Interviewer: The target is DNA-deoxyinosine glycosylase from Pseudomonadota.

Target sequence: MKQIASFPAEALPDAKILILGSIPGKASLSAHQYYAHPRNHFWPIMSELLAIDPTSPYSAKILSLKLAGIALWDVVKSCHRHNSSLDIDIDRNSIVANDFAGFFLSHPNITHLFFNGLTAEKTFEKYVKPDIFAGKLIYRRLPSTSPAHAAMTFQQKLESWRILMQSLAKE

Starting binder: MDKERIRELREEIREILEELGEEEMAEIYERVFKLLLTTKDPERLAVAESQVRKLERRLEEYRREKRRR

Co-folded model of the target and the binder:
């Protein structure tokens, strides 16, 4: 059985929103980068919304998001994969969630939590107690940027994701 | 980049974004311009400057495409 560790949060102290995935996919783990699969729509969507140069090095793209007020993280801190090479073969009893109470305390300007897909939202609901934050945070689910989510076109996903711009523009 | 040029780009970028109806992006980039004018962190300066120049180039390309219709 193999342990998977997710990435540290990417956030400046003055972040305004958090975009939350469930667990990094195989391509992301291999590259040690958020949303690294070449067909993941995340970076193309951010490029359209925020005028980020998609050809920039990863570290520059991350800092561009952070300067705009976006924090990135995943729900799962660590888990074990079963004796299988399948990306989705996770031992659900081994899931350890990240410390969101500590995170929001150190990032007090975050007003919105955007789930990148249904799995992120359901994982958060199961392993974190969202009611603790409900009077302080607004939750929104966005369509998954994963290439597995083929039911929506890039333009449909982009229009759904555009709603985060209002939360970023405030103040 | 010097502060006078930063102020000129701020005005140019705002004008382009308003012409395109991109009010939220204009507000977000006001924060980026404030960072360019106030921070001493060289990494933040380099990234913010790159963002501003990338934004300007993309908006000029988009404006040209709309004019061809």
């Amino acid at each position: 059985m193999k342990q998977i560790a997710s990435f540290p949060a990417e956030a400046l102290p003055d972040a305004k929103i958090l975009i939350l995935g469930s667990i990094p996919g195989k391509a992301s783990l291999s590259a040690h980068q958020y949303y690294a699969h070449p067909r993941n729509h995340f970076w193309p969507i951010m490029s359209e919304l925020l005028a980020i140069d998609p050809t920039s090095p990863y570290s520059a793209k991350i800092l561009s998001l952070k300067l705009a007020g976006i924090a990135l993280w995943d729900v799962v801190k660590s888990c074990h994969r079963h004796n299988s090479s399948l990306d989705i073969d996770i031992d659900r009893n081994s899931i350890v969630a990240n410390d969101f109470a500590g995170f929001f305390l150190s990032h007090p300007n975050i007003t919105h939590l955007f789930f990148n897909g249904l799995t992120a939202e359901k994982t958060f609901e199961k392993y974190v107690k969202p009611d603790i934050f409900a009077g302080k945070l607004i939750y929104r689910r966005l369509p998954s940027t994963s290439p597995a989510h083929a039911a929506m076109t890039f333009q449909q996903k982009l229009e759904s994701w555009r709603i985060l711009m209002q939360s970023l523009a405030k103040e | 980049m010097d502060k006078e040029r930063i102020r000129e780009l701020r005005e140019e970028i705002r004008e382009i974004l308003e012409e395109l109806g991109e009010e939220e992006m204009a507000e977000i980039y006001e924060r980026v311009f404030k960072l360019l004018l106030t921070t001493k962190d060289p990494e933040r300066l380099a990234v913010a400057e790159s963002q501003v120049r990338k934004l300007e180039r993309r908006l000029e390309e988009y404006r040209r495409e709309k004019r061809r219709r």

Designer: Every structure and binding effect here is computed, not measured.

Interviewer: The first step is V47→E with A48→M. Binder V47 rests on target L63, and binder A48 grazes target L67. Should I expect binding to change?

Designer: Yes, for the worse, and the prediction finds no reliable pose. A charge against leucine may be costly, but the mutations aren't separated.

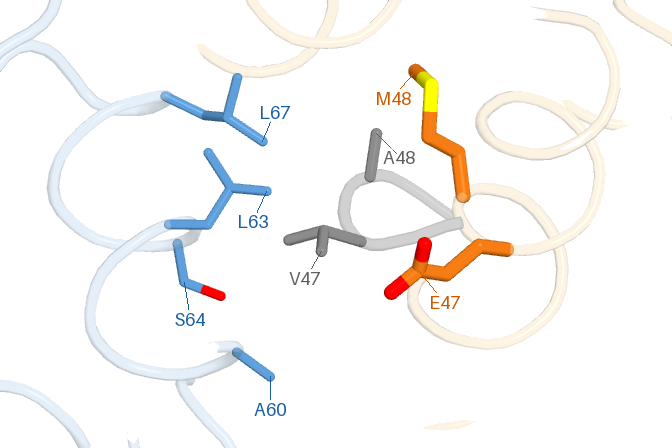
V47→E and A48→M overlaid on the earlier pose near target L63 and L67, with old side chains gray, new ones orange and target residues blue. Each close-up shows one of several predicted models, with close polar atoms joined by dashes; some don't hold up in repeat predictions, and the text doesn't count them.

Interviewer: Next are R31→K and R58→Q. The arginines hydrogen-bond to the target backbone, R31 at A68 and L168, R58 at S47. How would you describe the impact?

Designer: Negative, most likely, again with no dependable model of the complex. Shorter side chains might miss those bonds.

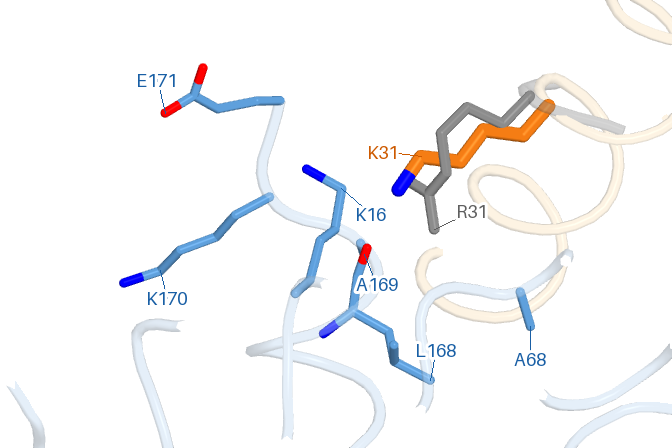
R31→K overlaid on the earlier pose near target K16, A68 and L168.

Interviewer: Binder R44 skims target L12, and binder K54 lies against target D53. What do R44→A and K54→Y do to the complex?

Designer: They greatly strengthen it in the prediction, and become the baseline. Binder Y54 spreads over the target loop A51, I52, D53 and P54, while binder A44 brushes target L63 and L67. The ring plausibly covers more surface, though removing the bulky arginine could matter too.

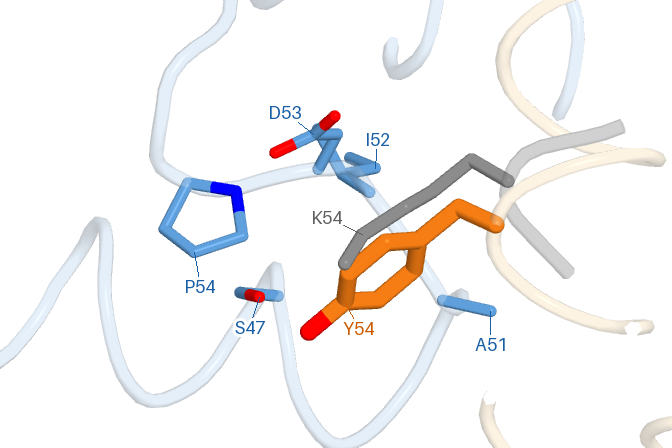
K54→Y beside target residues A51 to P54.

Interviewer: Binder V47 now touches target A60, L63 and S64. With V47→I alone, would binding remain the same?

Designer: Yes, about the same computationally, so valine stays. Isoleucine keeps target A60 and L63, suggesting that either branched hydrophobe fits.

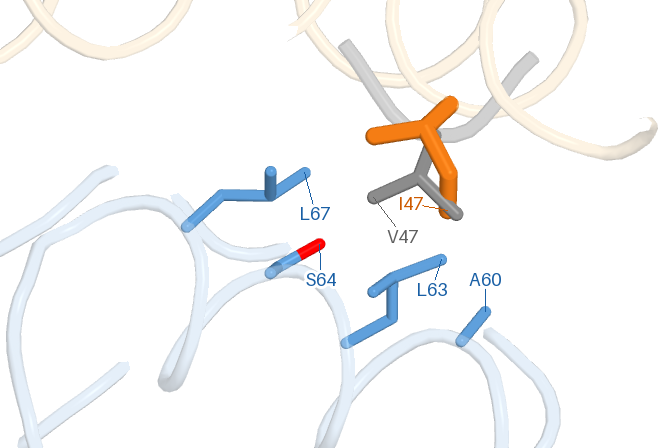
V47→I near target A60, L63 and S64.

Interviewer: Besides its backbone bonds, binder R31 sits against the similarly charged target K16. Would R31→E bind better or worse?

Designer: Far worse, by prediction, with no trustworthy pose. Pairing with lysine looks attractive, but glutamate can't donate hydrogen bonds and may be repelled by the backbone carbonyls.

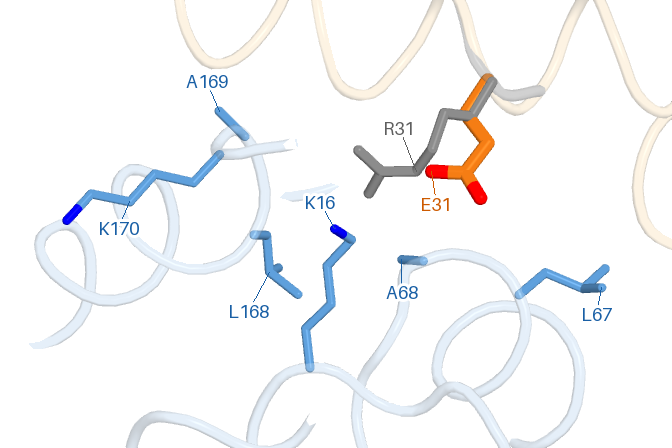
R31→E overlaid on the earlier pose near target K16, A68 and L168.

Interviewer: Binder I28 nestles against target A68, M165 and L168. Would you expect I28→V to help?

Designer: Yes, it's predicted to help, and it joins the baseline. Valine keeps target A68 and L168, while binder Y29 gains packing on target L50 and binder A44 on target L67. Less bulk may let the helices settle closer.

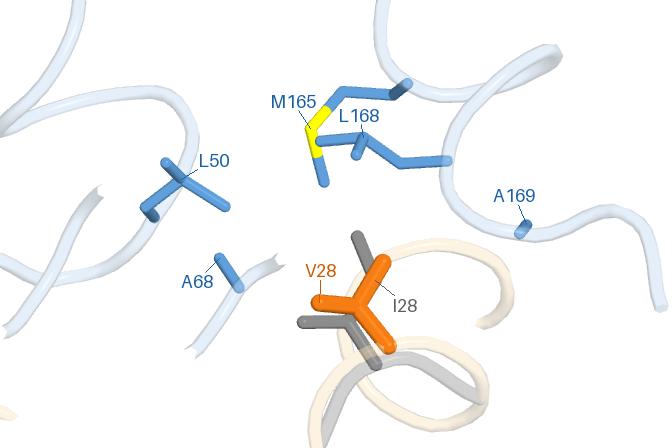
I28→V among target A68, M165 and L168.

Interviewer: Binder E43 only grazes target L63, and binder S50 target D53 and S56. Should E43→D with S50→D leave binding intact?

Designer: Intact, in the model, and neither is kept. Binder D43 still grazes the leucine and D50 finds no lasting partner, so both seem peripheral.

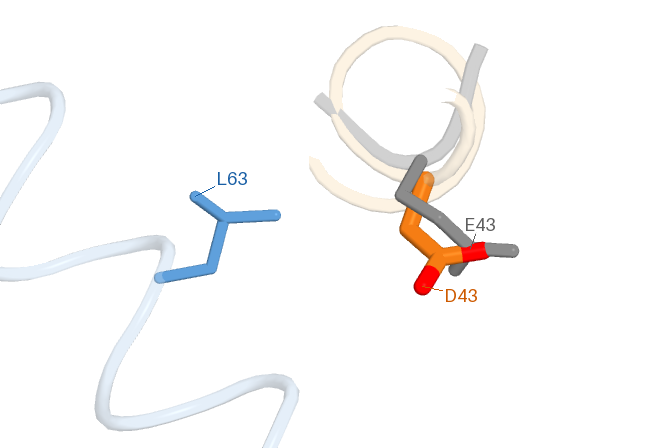
E43→D near target L63.

Interviewer: Binder E27 leans on target A169, and binder R58 bonds to target S47. What's the impact of E27→V with R58→L?

Designer: Negligible, most likely, so the baseline stands. Valine keeps target A169, and leucine just reaches target A51. The arginine's backbone bond appears dispensable.

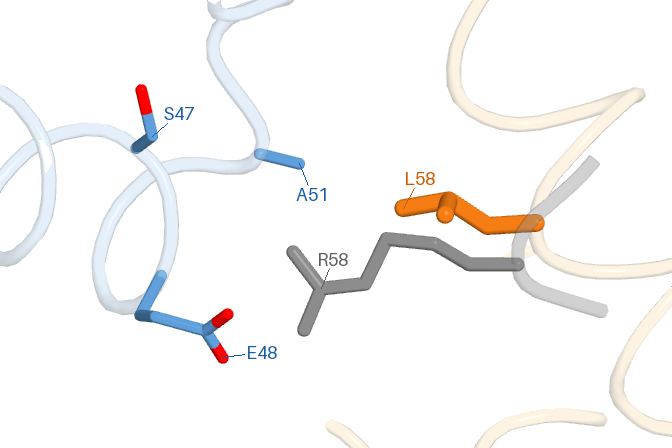
R58→L near target S47, E48 and A51.

Interviewer: Binder L35 lies on target L67. What does L35→Y do to the complex's strength?

Designer: Nothing notable is predicted, and leucine stays. Tyrosine meets the same target residue, so its extra size apparently adds little.

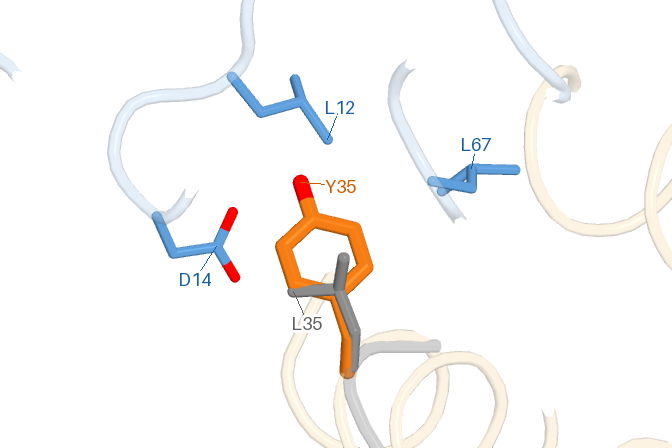
L35→Y beside target L67.

Interviewer: Binder R31 still bonds to target A68 and L168. If R31→H were the only difference, would binding hold?

Designer: Yes, it's expected to hold, though histidine isn't adopted. It rests against target K16 and A68 without those bonds. New packing, including binder V32 on target A68, may compensate.

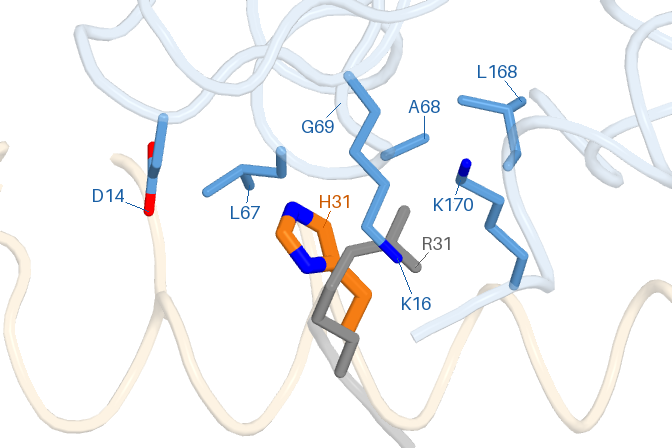
R31→H near target K16, A68 and L168.

Interviewer: Binder E24 touches target M165, Q166 and A169, and binder M25 touches target L50 and M165. Would E24→D with M25→K bind better or worse?

Designer: Better, the model says, making this the baseline. Binder D24 keeps the same partners, and K25 lies along target L49 and M165, despite the positive target R162 nearby. Binder Y29 moves its hydrogen bond from target L50 to L49. The helix may seat better, but neither mutation can be credited alone.

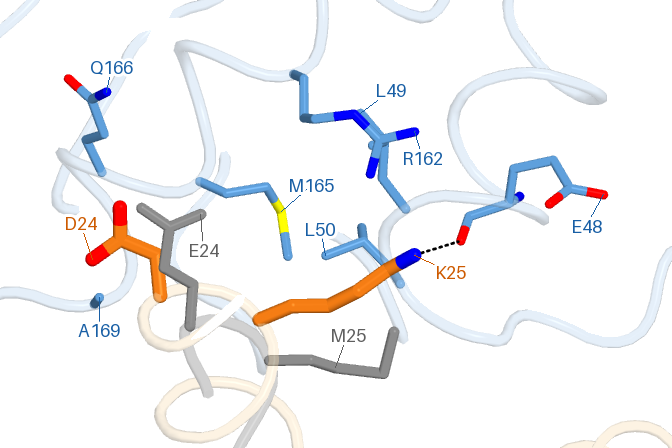
E24→D and M25→K near target L49, R162, M165 and Q166.

Interviewer: Binder S50 skims target D53 and S56, and binder L55 rests on target A51. Would S50→Q with L55→F help?

Designer: No, the pair is predicted to hinder engagement and is dropped. Glutamine brushes target S56 and A60, and phenylalanine stays on target A51. These contacts don't explain the loss.

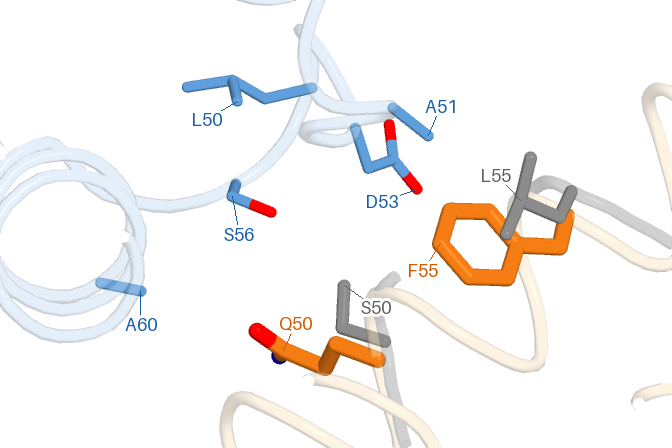
S50→Q and L55→F near target A51, S56 and A60.

Interviewer: Binder E43 remains at the edge of target L63, while binder R58 now forms a salt bridge with target E48. Should E43→R with R58→Y change binding?

Designer: No, predicted binding is about level, so the baseline stays. Binder R43 still grazes the leucine and Y58 has no stable contact, suggesting the bridge is optional.

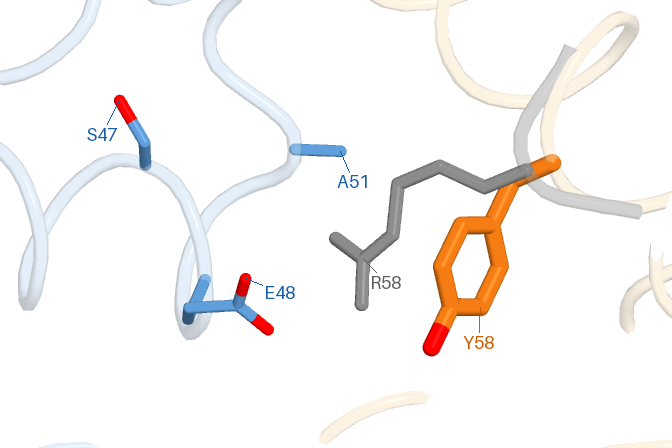
R58→Y near target S47, E48 and A51.

Interviewer: Binder A44 lightly touches target L63 and L67. How would you describe the impact of A44→S?

Designer: Negative, most likely, so alanine stays. Serine presses on target L67, while binder D24 loses target Q166 and A169. A hydroxyl may suit these leucines poorly and shift the binder.

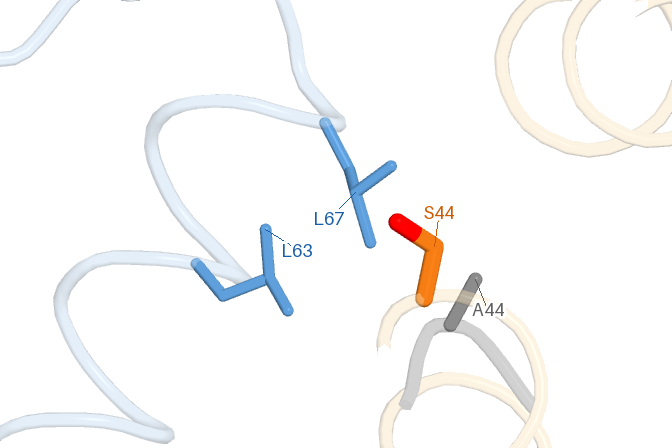
A44→S beside target L63 and L67.

Interviewer: Binder R31 now bonds to the backbone of target L168 and A169, and binder E43 grazes target L63. What do R31→L and E43→Y do?

Designer: They weaken the modelled complex and aren't kept. Both make only glancing contacts, and binder D24 again loses target Q166 and A169. Losing the polar group at binder position 31 could matter, but it isn't isolated.

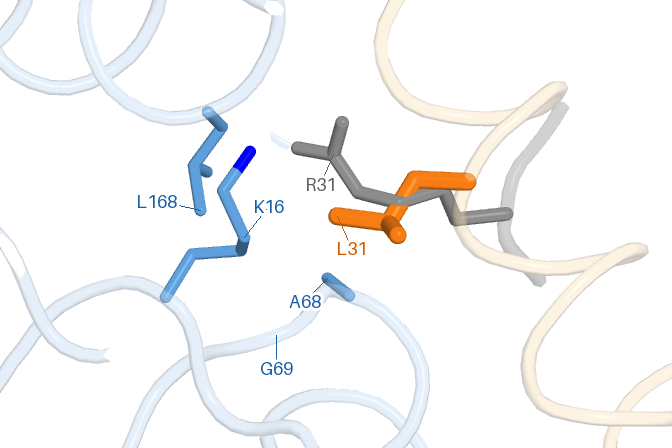
R31→L near target K16, A68 and L168, with the old binder overlaid on the new pose.

Interviewer: Binder E22 forms a salt bridge with target R162, and binder D24 touches target M165, Q166 and A169. With E22→M and D24→S, would binding remain the same?

Designer: No, predicted binding falls sharply. Neither replacement holds a steady contact, and binder Y29 loses its packing on target L49 and L50. One or both acids probably anchor this end of the helix.

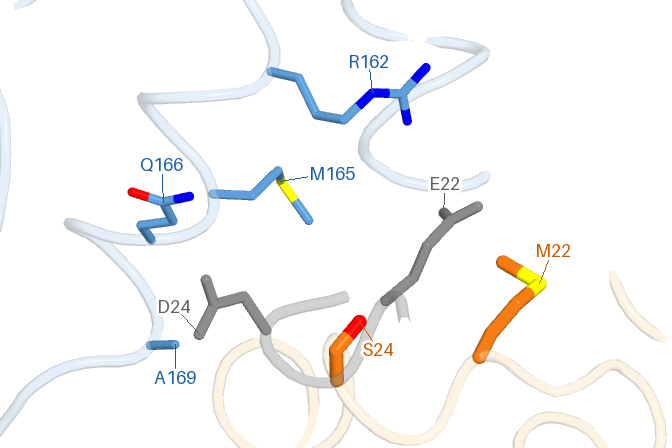
E22→M and D24→S near target R162, M165, Q166 and A169.

Interviewer: Binder Y29 covers target L49, L50 and A51 and bonds to that L49's backbone. Would Y29→F bind better or worse?

Designer: Neither, by prediction, so tyrosine stays. Phenylalanine loses the bond but keeps target L50 and A51, so the ring seems to matter more than the hydroxyl.

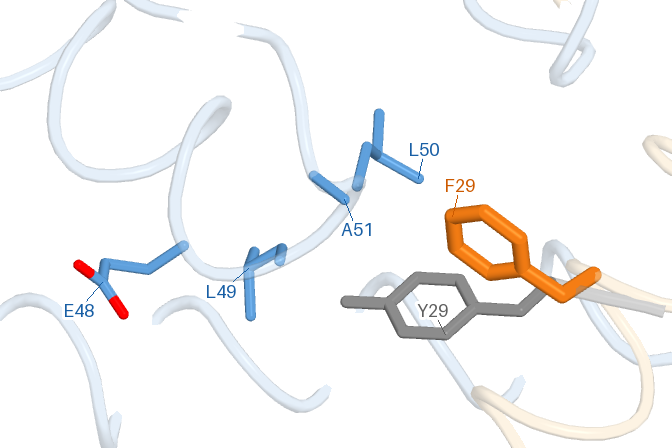
Y29→F beside target L49, L50 and A51.

Interviewer: Binder E22 pairs with target R162, and binder R58 with target E48. Would you expect E22→P with R58→F to help?

Designer: No, the prediction is far worse, with no credible pose. Since binder position 58 tolerates leucine and tyrosine, I suspect the proline, which removes a salt bridge and constrains the loop.

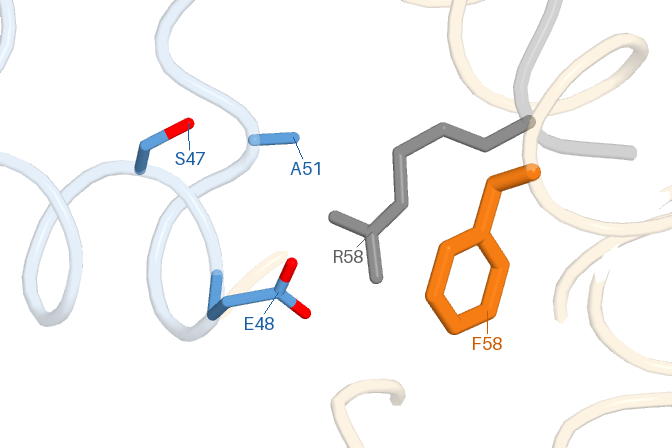
R58→F overlaid on the earlier pose near target S47, E48 and A51.

Interviewer: Binder D24 sits on target M165, Q166 and A169, while binder Y54 covers the target's A51 loop and hydrogen-bonds to target S47. Should D24→F with Y54→F leave binding intact?

Designer: No, a large loss is predicted. Binder F24 keeps only target M165, and F54 retains the loop but lacks the hydrogen bond. Either change could be responsible.

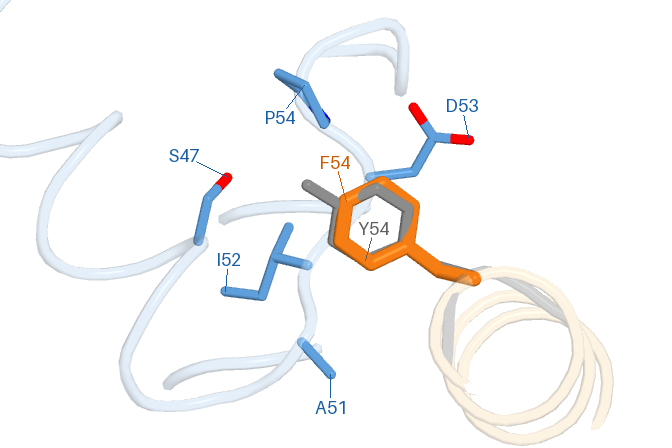
Y54→F beside target S47 and residues A51 to P54.

Interviewer: Which design comes out best overall?

Designer: The baseline carrying R44→A, K54→Y, I28→V, E24→D and M25→K. It has a confidently modelled interface and is predicted to bind far better than the start.

Final binder: MDKERIRELREEIREILEELGEEDKAEVYERVFKLLLTTKDPEALAVAESQVRYLERRLEEYRREKRRR

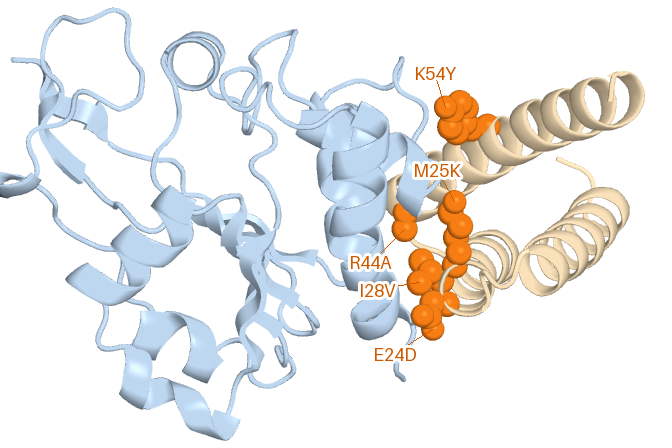
The final complex, with the target pale blue, the binder pale orange and side chains that differ from the start as orange spheres.

Interviewer: What does this target want from a binder?

Designer: The predictions favor two helices with compact, nonpolar side chains at the main contacts: valine at binder 28 against target M165 and L168, valine or isoleucine at binder 47 against target A60 and L63, and alanine at binder 44 beside target L67. Rings suit the target stretch from L49 to P54, with tyrosine at binder 54 and tyrosine or phenylalanine at binder 29.

Around that core, they favor binder E22 facing target R162, binder D24 with K25 near target M165, and arginine or histidine at binder 31. Binder positions 27, 35, 43 and 58 appear more forgiving.

They disfavor glutamate at binder 31 and serine at binder 44. On the weaker evidence of paired mutations, they also argue against an acid at binder 47, giving up the acids at binder 22 and 24, or removing the hydroxyl of binder Y54.